Interviewer: Which surface of the target does this binder cover?

Designer: It lies across an acidic, partly hydrophobic face of YceD, the large ribosomal RNA subunit accumulation protein of a gammaproteobacterium. Every structure and outcome here is computed, with no measured affinity behind it.

Interviewer: The target sequence is: MIVFCPSDCARANRKWQRSLSMPTFPRLYEAVGKVNEAVCVQIEFSLDENDRVRVFGQVATKAKLRCYACSLEKEVPFTVSLDVRLVRSEREAREIFGEFDAIVVSDDKITLQELIEDDVLMSIPSRVCDDQQACPRRHTDTEAIPPTTHRPFANIGRLMKASRS

The starting 71-residue minibinder, our first baseline, is: QSERERELRRARRFVNRLVRRFAREGGNSRRIEQYLQQIRFYLRYYRDRFPDIYREQRRRAYRRLLEVVRR

Co-folded model of the target and the binder:
């Protein structure tokens, strides 16, 4: 079990890189179809401008994913960017949530699994089947929240164009 | 007991973070299915090990994602 002391790691600007077997991350292992691939972790600890511990880096691996619509199964390589702040309380996490992802760390200790696994799981590719594959594609684009017309990008949003809602 | 309670907290934390990410990205209804898939990927670990956590958090995730879309 690999355990970090986040405050010490951040003060030292520690860089940490390792290739680990997928079963090291049991929730990820279950989620990605038990593929026999490495999980390549590259992270760096630092203090941000408010003296919070920041963990920044990347994780690369593969997932065996099944499209829920068509049942095709594919091995999909993917890379996850990790950029989190480690805070000491849920109150602190709520105070910065709008700007940063936060993990609450008591006792200044966090396991590798607690640090990496949830972020990787939140970033598993959503497009297992390309829309042009054999999936029956829904018109999810047209069910978007009705445009109330605020669009910073030359946009539209606009008016009630007839074919658009 | 202590293990089940710890696992419940991990699962709840994951659902909460994912719903907040969905909301921060605008709550786009055409992306809700990808978020539901991510929830199902994470909860697969719980399906046989803690089926009550699985059922409750899956239901909770679906409800909370829909609430974001409606806003």
């Amino acid at each position: 079990m690999i355990v970090f002391c986040p405050s010490d790691c951040a003060r030292a600007n520690r860089k940490w890189q390792r290739s680990l077997s997928m079963p090291t991350f049991p929730r990820l292992y279950e989620a990605v179809g038990k593929v026999n691939e490495a999980v390549c972790v590259q992270i760096e600890f630092s203090l941000d401008e408010n003296d919070r511990v920041r963990v920044f880096g990347q994780v690369a691996t593969k997932a065996k994913l099944r499209c829920y619509a068509c049942s095709l199964e594919k091995e999909v390589p993917f890379t996850v960017s990790l950029d989190v702040r480690l805070v000491r309380s849920e109150r602190e996490a709520r105070e910065i949530f709008g700007e940063f992802d936060a993990i609450v760390v008591s006792d200044d200790k966090i396991t590798l699994q607690e640090l990496i696994e949830d972020d990787v799981l939140m970033s598993i590719p959503s497009r297992v089947c390309d829309d042009q594959q054999a999936c029956p594609r829904r018109h999810t684009d047209t069910e978007a929240i009705p445009p109330t017309t605020h669009r910073p990008f030359a946009n539209i949003g606009r008016l009630m164009k007839a074919s658009r809602s | 007991q202590s293990e089940r309670e710890r696992e419940l907290r991990r699962a709840r934390r994951f659902v909460n973070r994912l719903v907040r990410r969905f909301a921060r990205e605008g709550g786009n209804s055409r992306r809700i299915e990808q978020y539901l898939q991510q929830i199902r990927f994470y909860l697969r670990y719980y399906r046989d090990r803690f089926p009550d956590i699985y059922r409750e958090q899956r239901r909770r995730a679906y409800r909370r994602l829909l609430e974001v879309v409606r806003r």

Would Glu7Asp, Phe14Tyr and Tyr42Phe leave it binding any differently?

Designer: Binder Glu7 pairs with target Arg27, while Phe14 and Tyr42 both rest against target Leu121. Yes, it is predicted to bind far more weakly. No reliable pose emerges, so contacts cannot explain why.

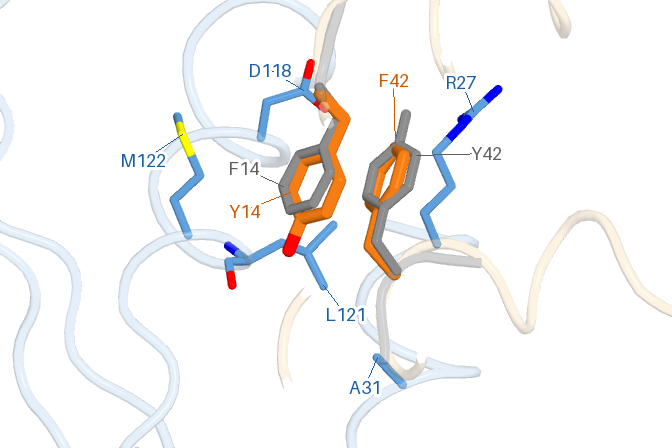
Tyr42Phe and Phe14Tyr are overlaid on the earlier pose near target Arg27 and Leu121, with old side chains gray, new ones orange and target residues blue. Only one of the repeated predictions is pictured each time, with dashes for its possible hydrogen bonds; the description keeps to bonds found in a majority of the models.

Interviewer: Are Arg17Asn, Tyr45Arg and Arg49Gln tolerated without loss of affinity?

Designer: Binder Arg17 pairs with target Asp119, and Tyr45 and Arg49 meet target Glu30. No, predicted affinity falls sharply, and the binder's placement becomes uncertain. Removing salt bridges at separate sites may contribute.

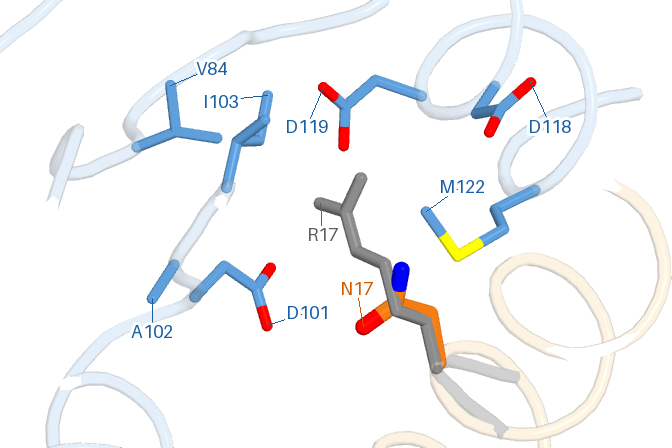
Arg17Asn is overlaid on the earlier pose near target Asp101 and Asp119.

Interviewer: Should I expect Glu33Leu and Val69Lys to boost binding?

Designer: Neither original residue steadily touches the target. No, expect essentially no change. Leu33 only grazes target Pro152 and Phe153, probably too lightly to matter, and Lys69 finds no partner.

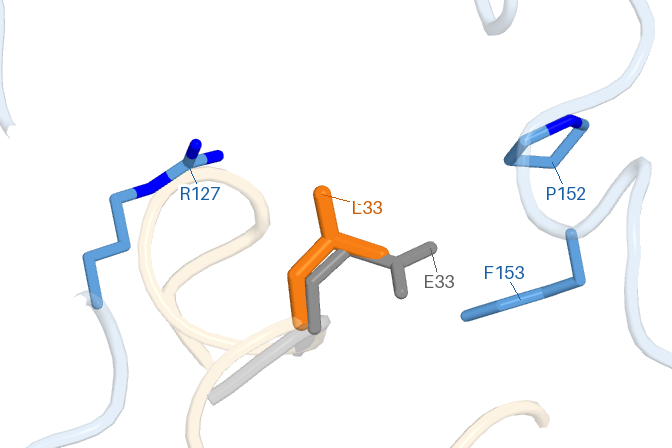
Glu33Leu appears beside target Pro152 and Phe153.

Interviewer: Would Gln34Asn and Tyr46Trp change binding from the baseline?

Designer: On the binder's second helix, Gln34 hydrogen-bonds to target Ser126, and Tyr46 to target Arg27. Yes, modelled binding is weaker. The shorter Asn34 loses contact and Trp46 merely brushes Arg27, so the missing hydrogen bonds may be responsible.

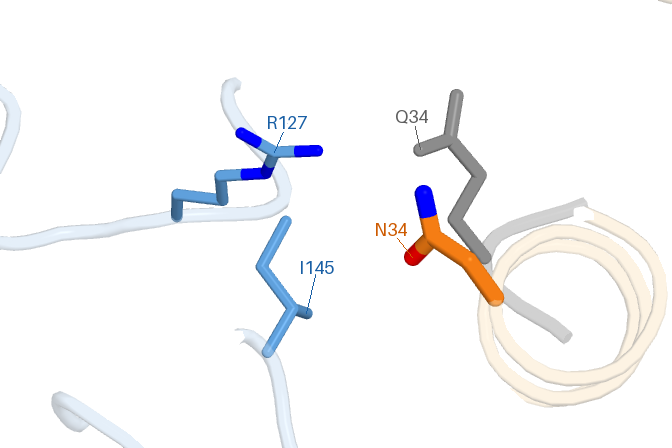
Gln34Asn is shown with target Arg127 and Ile145.

Interviewer: Can the binder take Arg13Gln, Gln38Lys and Arg70Glu without losing affinity?

Designer: Arg13 skims target Ile103 and Asp118, Gln38 hydrogen-bonds to the backbone of target Met122, and Arg70 has no steady partner. Yes, and predicted affinity improves greatly, making this the baseline. Gln13 settles against target Ile103 and Val104, hydrogen-bonding to the latter's backbone, while Lys38 and Glu70 make no lasting contact. An amide plausibly suits that strand, though the mutations are not separated.

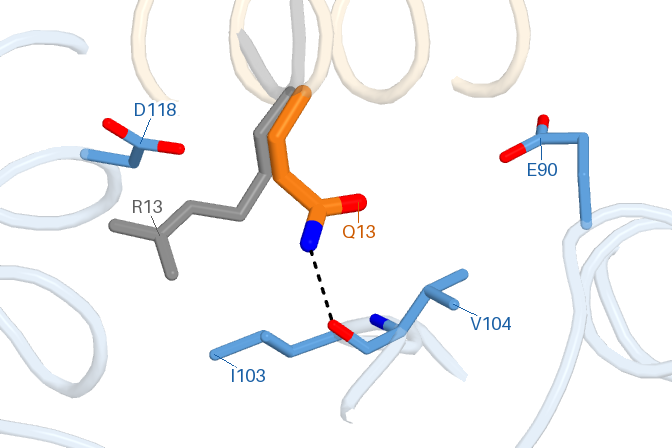
Arg13Gln appears with target Ile103 and Val104.

Interviewer: Should I expect a boost from Arg24Val, Leu36Tyr and Phe41Tyr?

Designer: Arg24 lies against target Phe97, Leu36 against target Met160, and Phe41 against target Ala31, Pro152 and Phe153. No, expect a steep decline. Val24 keeps Phe97, Tyr36 disengages, and Tyr41 trades its packing for a hydrogen bond to Ala31's backbone. The added hydroxyls may favor a poorer pose.

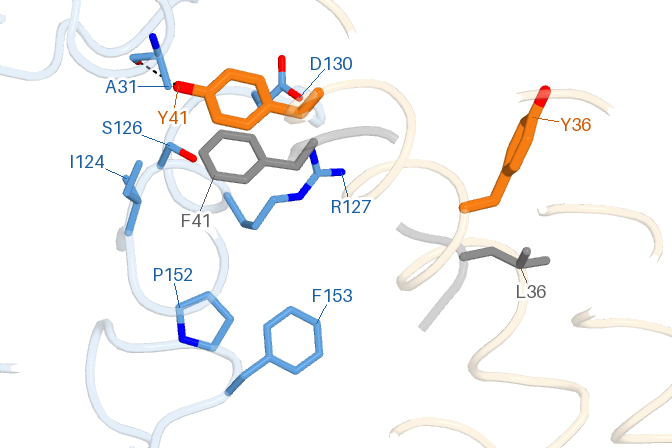
Phe41Tyr and Leu36Tyr are shown with target Ala31 and Phe153.

Interviewer: Would Arg17Met and Arg24Asn make it bind any differently?

Designer: Arg17 now pairs with target Asp101, Asp118 and Asp119, and Arg24 touches target Phe97 and Gly98. No, computed binding is much the same. Asn24 lets go, but Met17 lies against target Asp101 and Met122, perhaps offsetting lost charge pairing with packing.

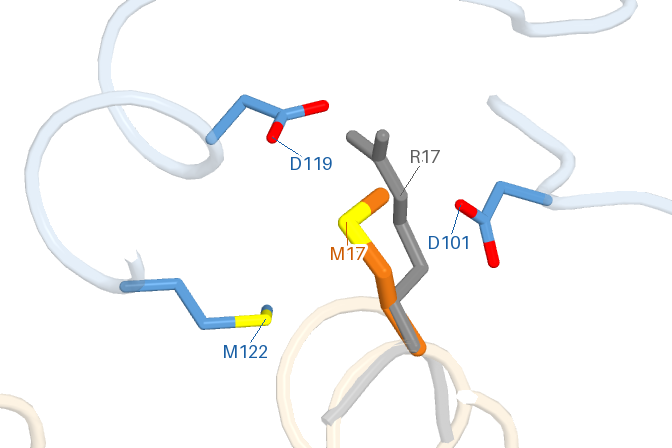
Arg17Met appears among target Asp101, Asp119 and Met122.

Interviewer: Are Glu33Gly, Phe41Asn and Tyr42His tolerated?

Designer: Glu33 touches target Met160, Phe41 the patch around target Phe153, and Tyr42 target Leu121 and Met122. Yes, with predicted affinity unchanged. Gly33 and Asn41 largely lose contact, but His42 hydrogen-bonds to Leu121's backbone, which may compensate.

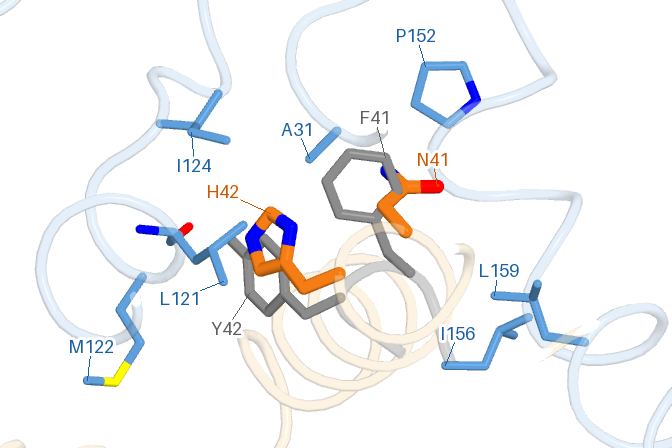
Tyr42His and Phe41Asn are shown with target Ala31 and Leu121.

Interviewer: Should Arg40Glu and Tyr42Val boost binding?

Designer: Arg40 leans on target Leu159, and Tyr42 on target Leu121 and Met122. Yes, a boost is predicted, and this becomes the baseline. Glu40 loses contact, Val42 keeps Leu121, and binder Arg17 and Lys38 now reach Met122. The smaller valine may let the helices settle better.

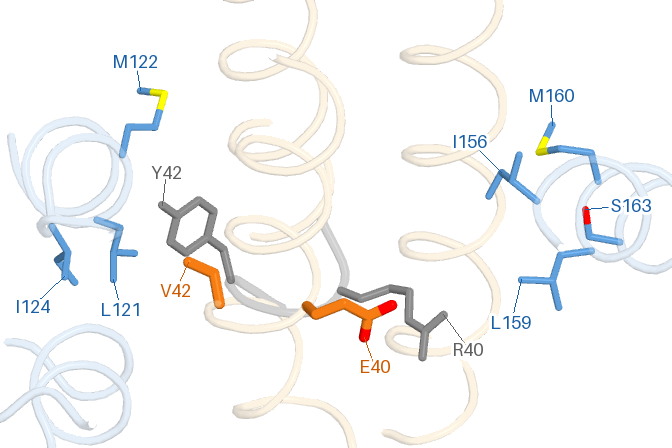
Tyr42Val and Arg40Glu appear with target Leu121 and Leu159.

Interviewer: Would Leu36Phe, Ala61Gly and Leu66Tyr alter binding?

Designer: Leu36 touches target Phe153, Leu66 meets target Ile156 and Met160, and Ala61 has no partner. No, modelled binding stays level. Both new rings meet target Pro152, apparently exchanging one patch for a comparable one.

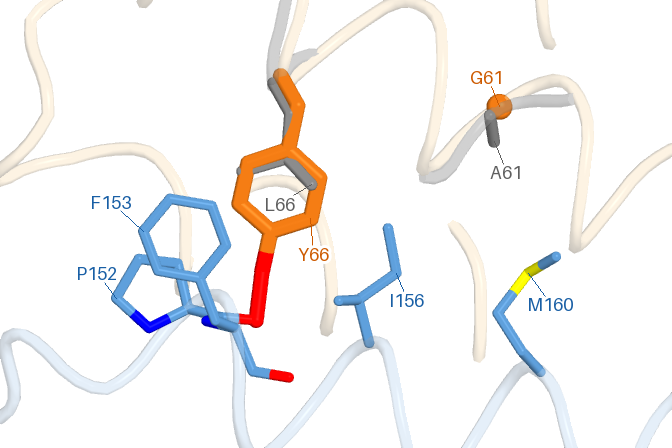
Leu66Tyr and Ala61Gly are shown with target Pro152 and Met160.

Interviewer: Does affinity survive Arg17Glu, Arg20Val and Gln37His?

Designer: Arg17 pairs with target Asp101 and Asp119, and Arg20 with target Glu90, while Gln37 makes no steady contact. No, the predicted loss is large. There is no dependable pose to inspect, but this acidic surface would probably repel Glu17, and valine cannot form a salt bridge.

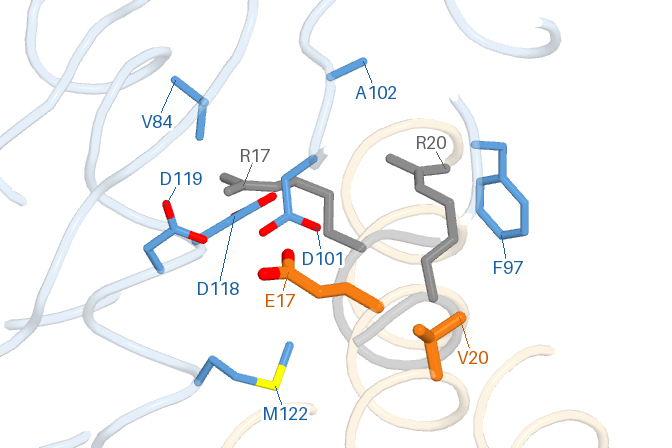
Arg17Glu and Arg20Val appear with target Phe97, Asp101 and Asp119.

Interviewer: Should I expect Arg10Leu and Leu66Tyr to strengthen binding?

Designer: Arg10 rests on target Glu114, and Leu66 on target Ile156 and Met160. Yes, expect a gain, and both join the baseline. Leu10 retains the Glu114 contact, Tyr66 disengages, and binder Arg6 hydrogen-bonds to target Gln113. Packing may be all position 10 needs, though the contacts do not clearly explain the gain.

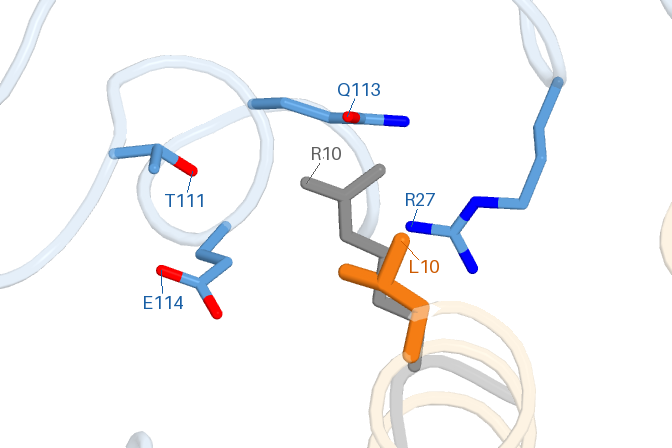
Arg10Leu is shown near target Gln113 and Glu114.

Interviewer: Would a variant with Arg17Lys, Arg21Tyr and Glu33Met bind differently?

Designer: Both arginines pair with target Asp101 and Asp119, and Glu33 touches target Phe153. Yes, more weakly in the prediction. Lys17 keeps its salt bridges, Tyr21 hydrogen-bonds to Asp101, and Met33 loses contact. Binder Gln13 also leaves the target strand, which, with the reduced positive charge at the aspartates, may explain the decline.

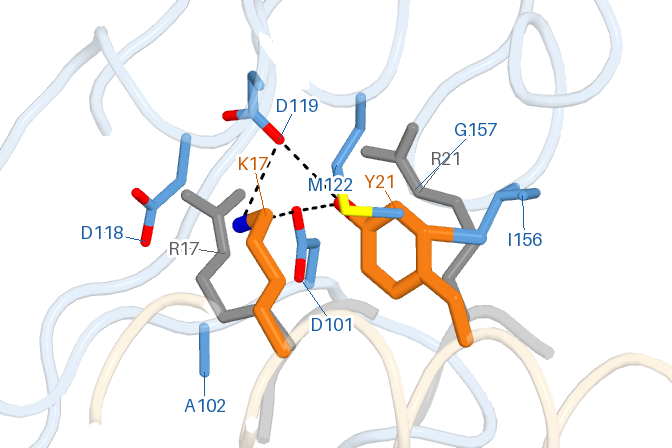
Arg17Lys and Arg21Tyr appear near target Asp101 and Asp119.

Interviewer: Are Ala23Glu and Tyr66Leu tolerated without loss?

Designer: Ala23 touches target Phe97, and Tyr66 has no steady partner. Yes, computed affinity is unchanged, although Glu23 pairs with target Arg94 and Leu66 regains target Met160. This hints that Leu10 mattered more than Tyr66 earlier.

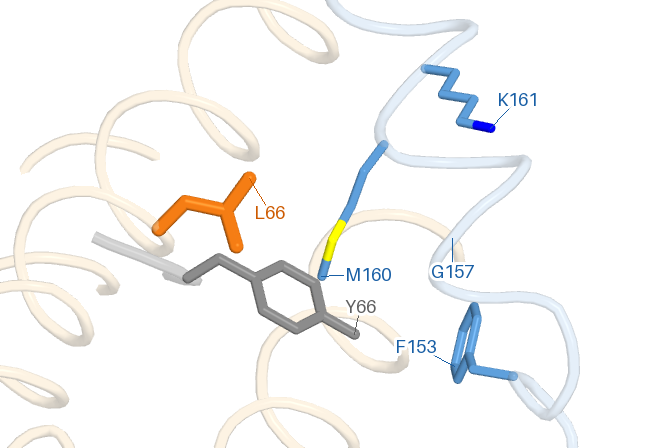
Tyr66Leu is shown with target Phe153 and Met160.

Interviewer: Is a boost likely from Phe14Ala and Tyr66Asp?

Designer: Phe14 covers target Asp118 and Met122, while Tyr66 is unengaged. No, expect no change. Ala14 scarcely reaches the target, but Asp66 meets target Phe153 and binder Arg17 gains a salt bridge to Asp118. The shifted pose may make up for the missing ring.

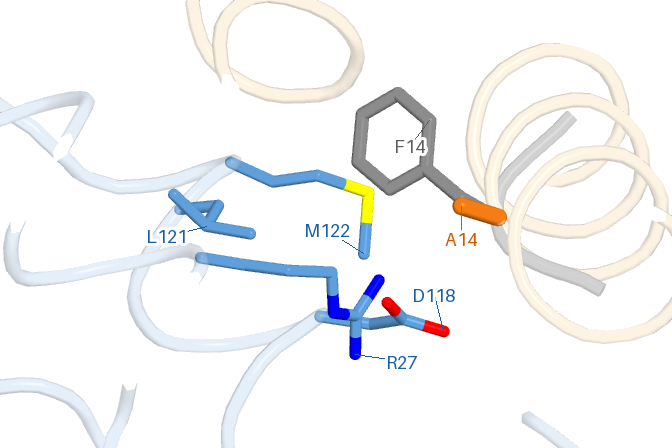
Phe14Ala appears with target Asp118 and Met122.

Interviewer: Would Arg17Glu and Tyr62Val affect binding?

Designer: Arg17 holds target Asp101, Asp119 and the backbone of Ala102, whereas Tyr62 has no lasting contact. Yes, predicted binding is far weaker. Glu17 sits close to those aspartates, and binder Gln13 loses target Val104. Charge repulsion is the likeliest cause, since Val62 stays off the interface.

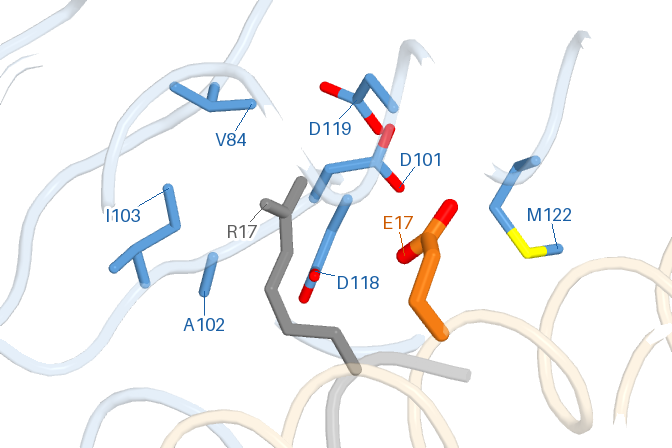
Arg17Glu is shown near target Asp101, Ala102 and Asp119.

Interviewer: Is affinity retained with Ala11Gly, Phe14Val and Glu33Val?

Designer: Ala11 grazes target Arg27, Phe14 covers target Asp118 and Met122, and Glu33 touches target Phe153. Yes, modelled affinity holds steady. Gly11 loses contact, Val14 keeps Asp118, and Val33 brushes target Pro152. Again, the ring at position 14 seems dispensable.

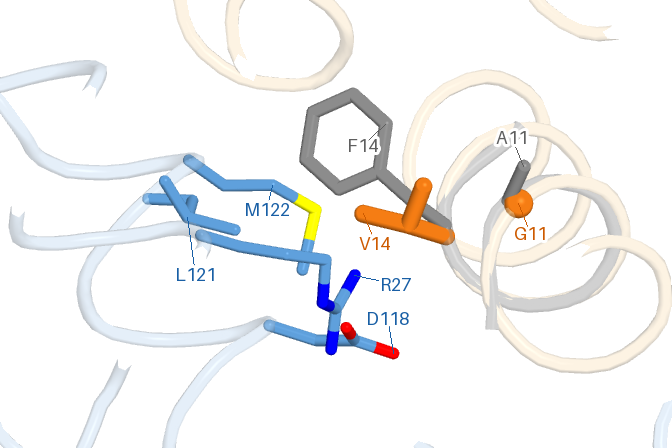
Phe14Val and Ala11Gly appear with target Arg27 and Asp118.

Interviewer: Should I expect Arg58Ser and Arg59Ala to boost binding?

Designer: Both arginines sit on the binder's third helix without steady target contacts. No, expect about the same binding. Ser58 stays unengaged and Ala59 just skims target Met160, so these positions appear peripheral.

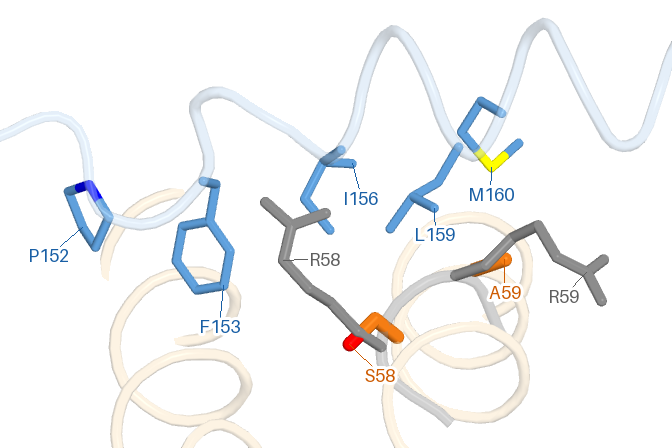
Arg58Ser and Arg59Ala are shown with target Ile156 and Met160.

Interviewer: Which design comes out best overall?

Designer: The one carrying Arg10Leu, Arg13Gln, Gln38Lys, Arg40Glu, Tyr42Val, Leu66Tyr and Arg70Glu. It has a confidently modelled interface and is predicted to bind far better than the start. Its sequence is: QSERERELRLARQFVNRLVRRFAREGGNSRRIEQYLQKIEFVLRYYRDRFPDIYREQRRRAYRRLYEVVER

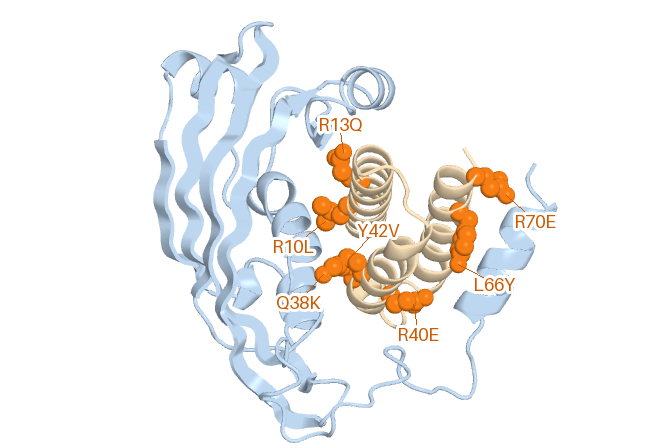
The final complex shows the target in pale blue and the binder in pale orange, with mutated side chains as orange spheres.

Interviewer: So what does this target want from a binder?

Designer: The predictions favor a positively charged first helix, with binder Arg17 and Arg21 facing target Asp101 and Asp119, and Arg20 facing target Glu90. Alongside them, they favor an amide at binder position 13, bonded to the backbone of target Val104, and probably leucine at 10. On the second helix, a compact Val42 fits against target Leu121, and Lys38 bonds to nearby target backbone. Binder Tyr45, Tyr46 and Arg49 cover the target helix bearing Arg27 and Glu30.

Because mutations came in groups, these preferences are inferences. Binder position 14 accepts smaller side chains, position 17 can accept methionine, and the third helix seems to matter little. The predictions suggest caution with tyrosines at 14, 21, 36 and 41, each seen only in a weaker variant, and argue most clearly against a negative charge at 17.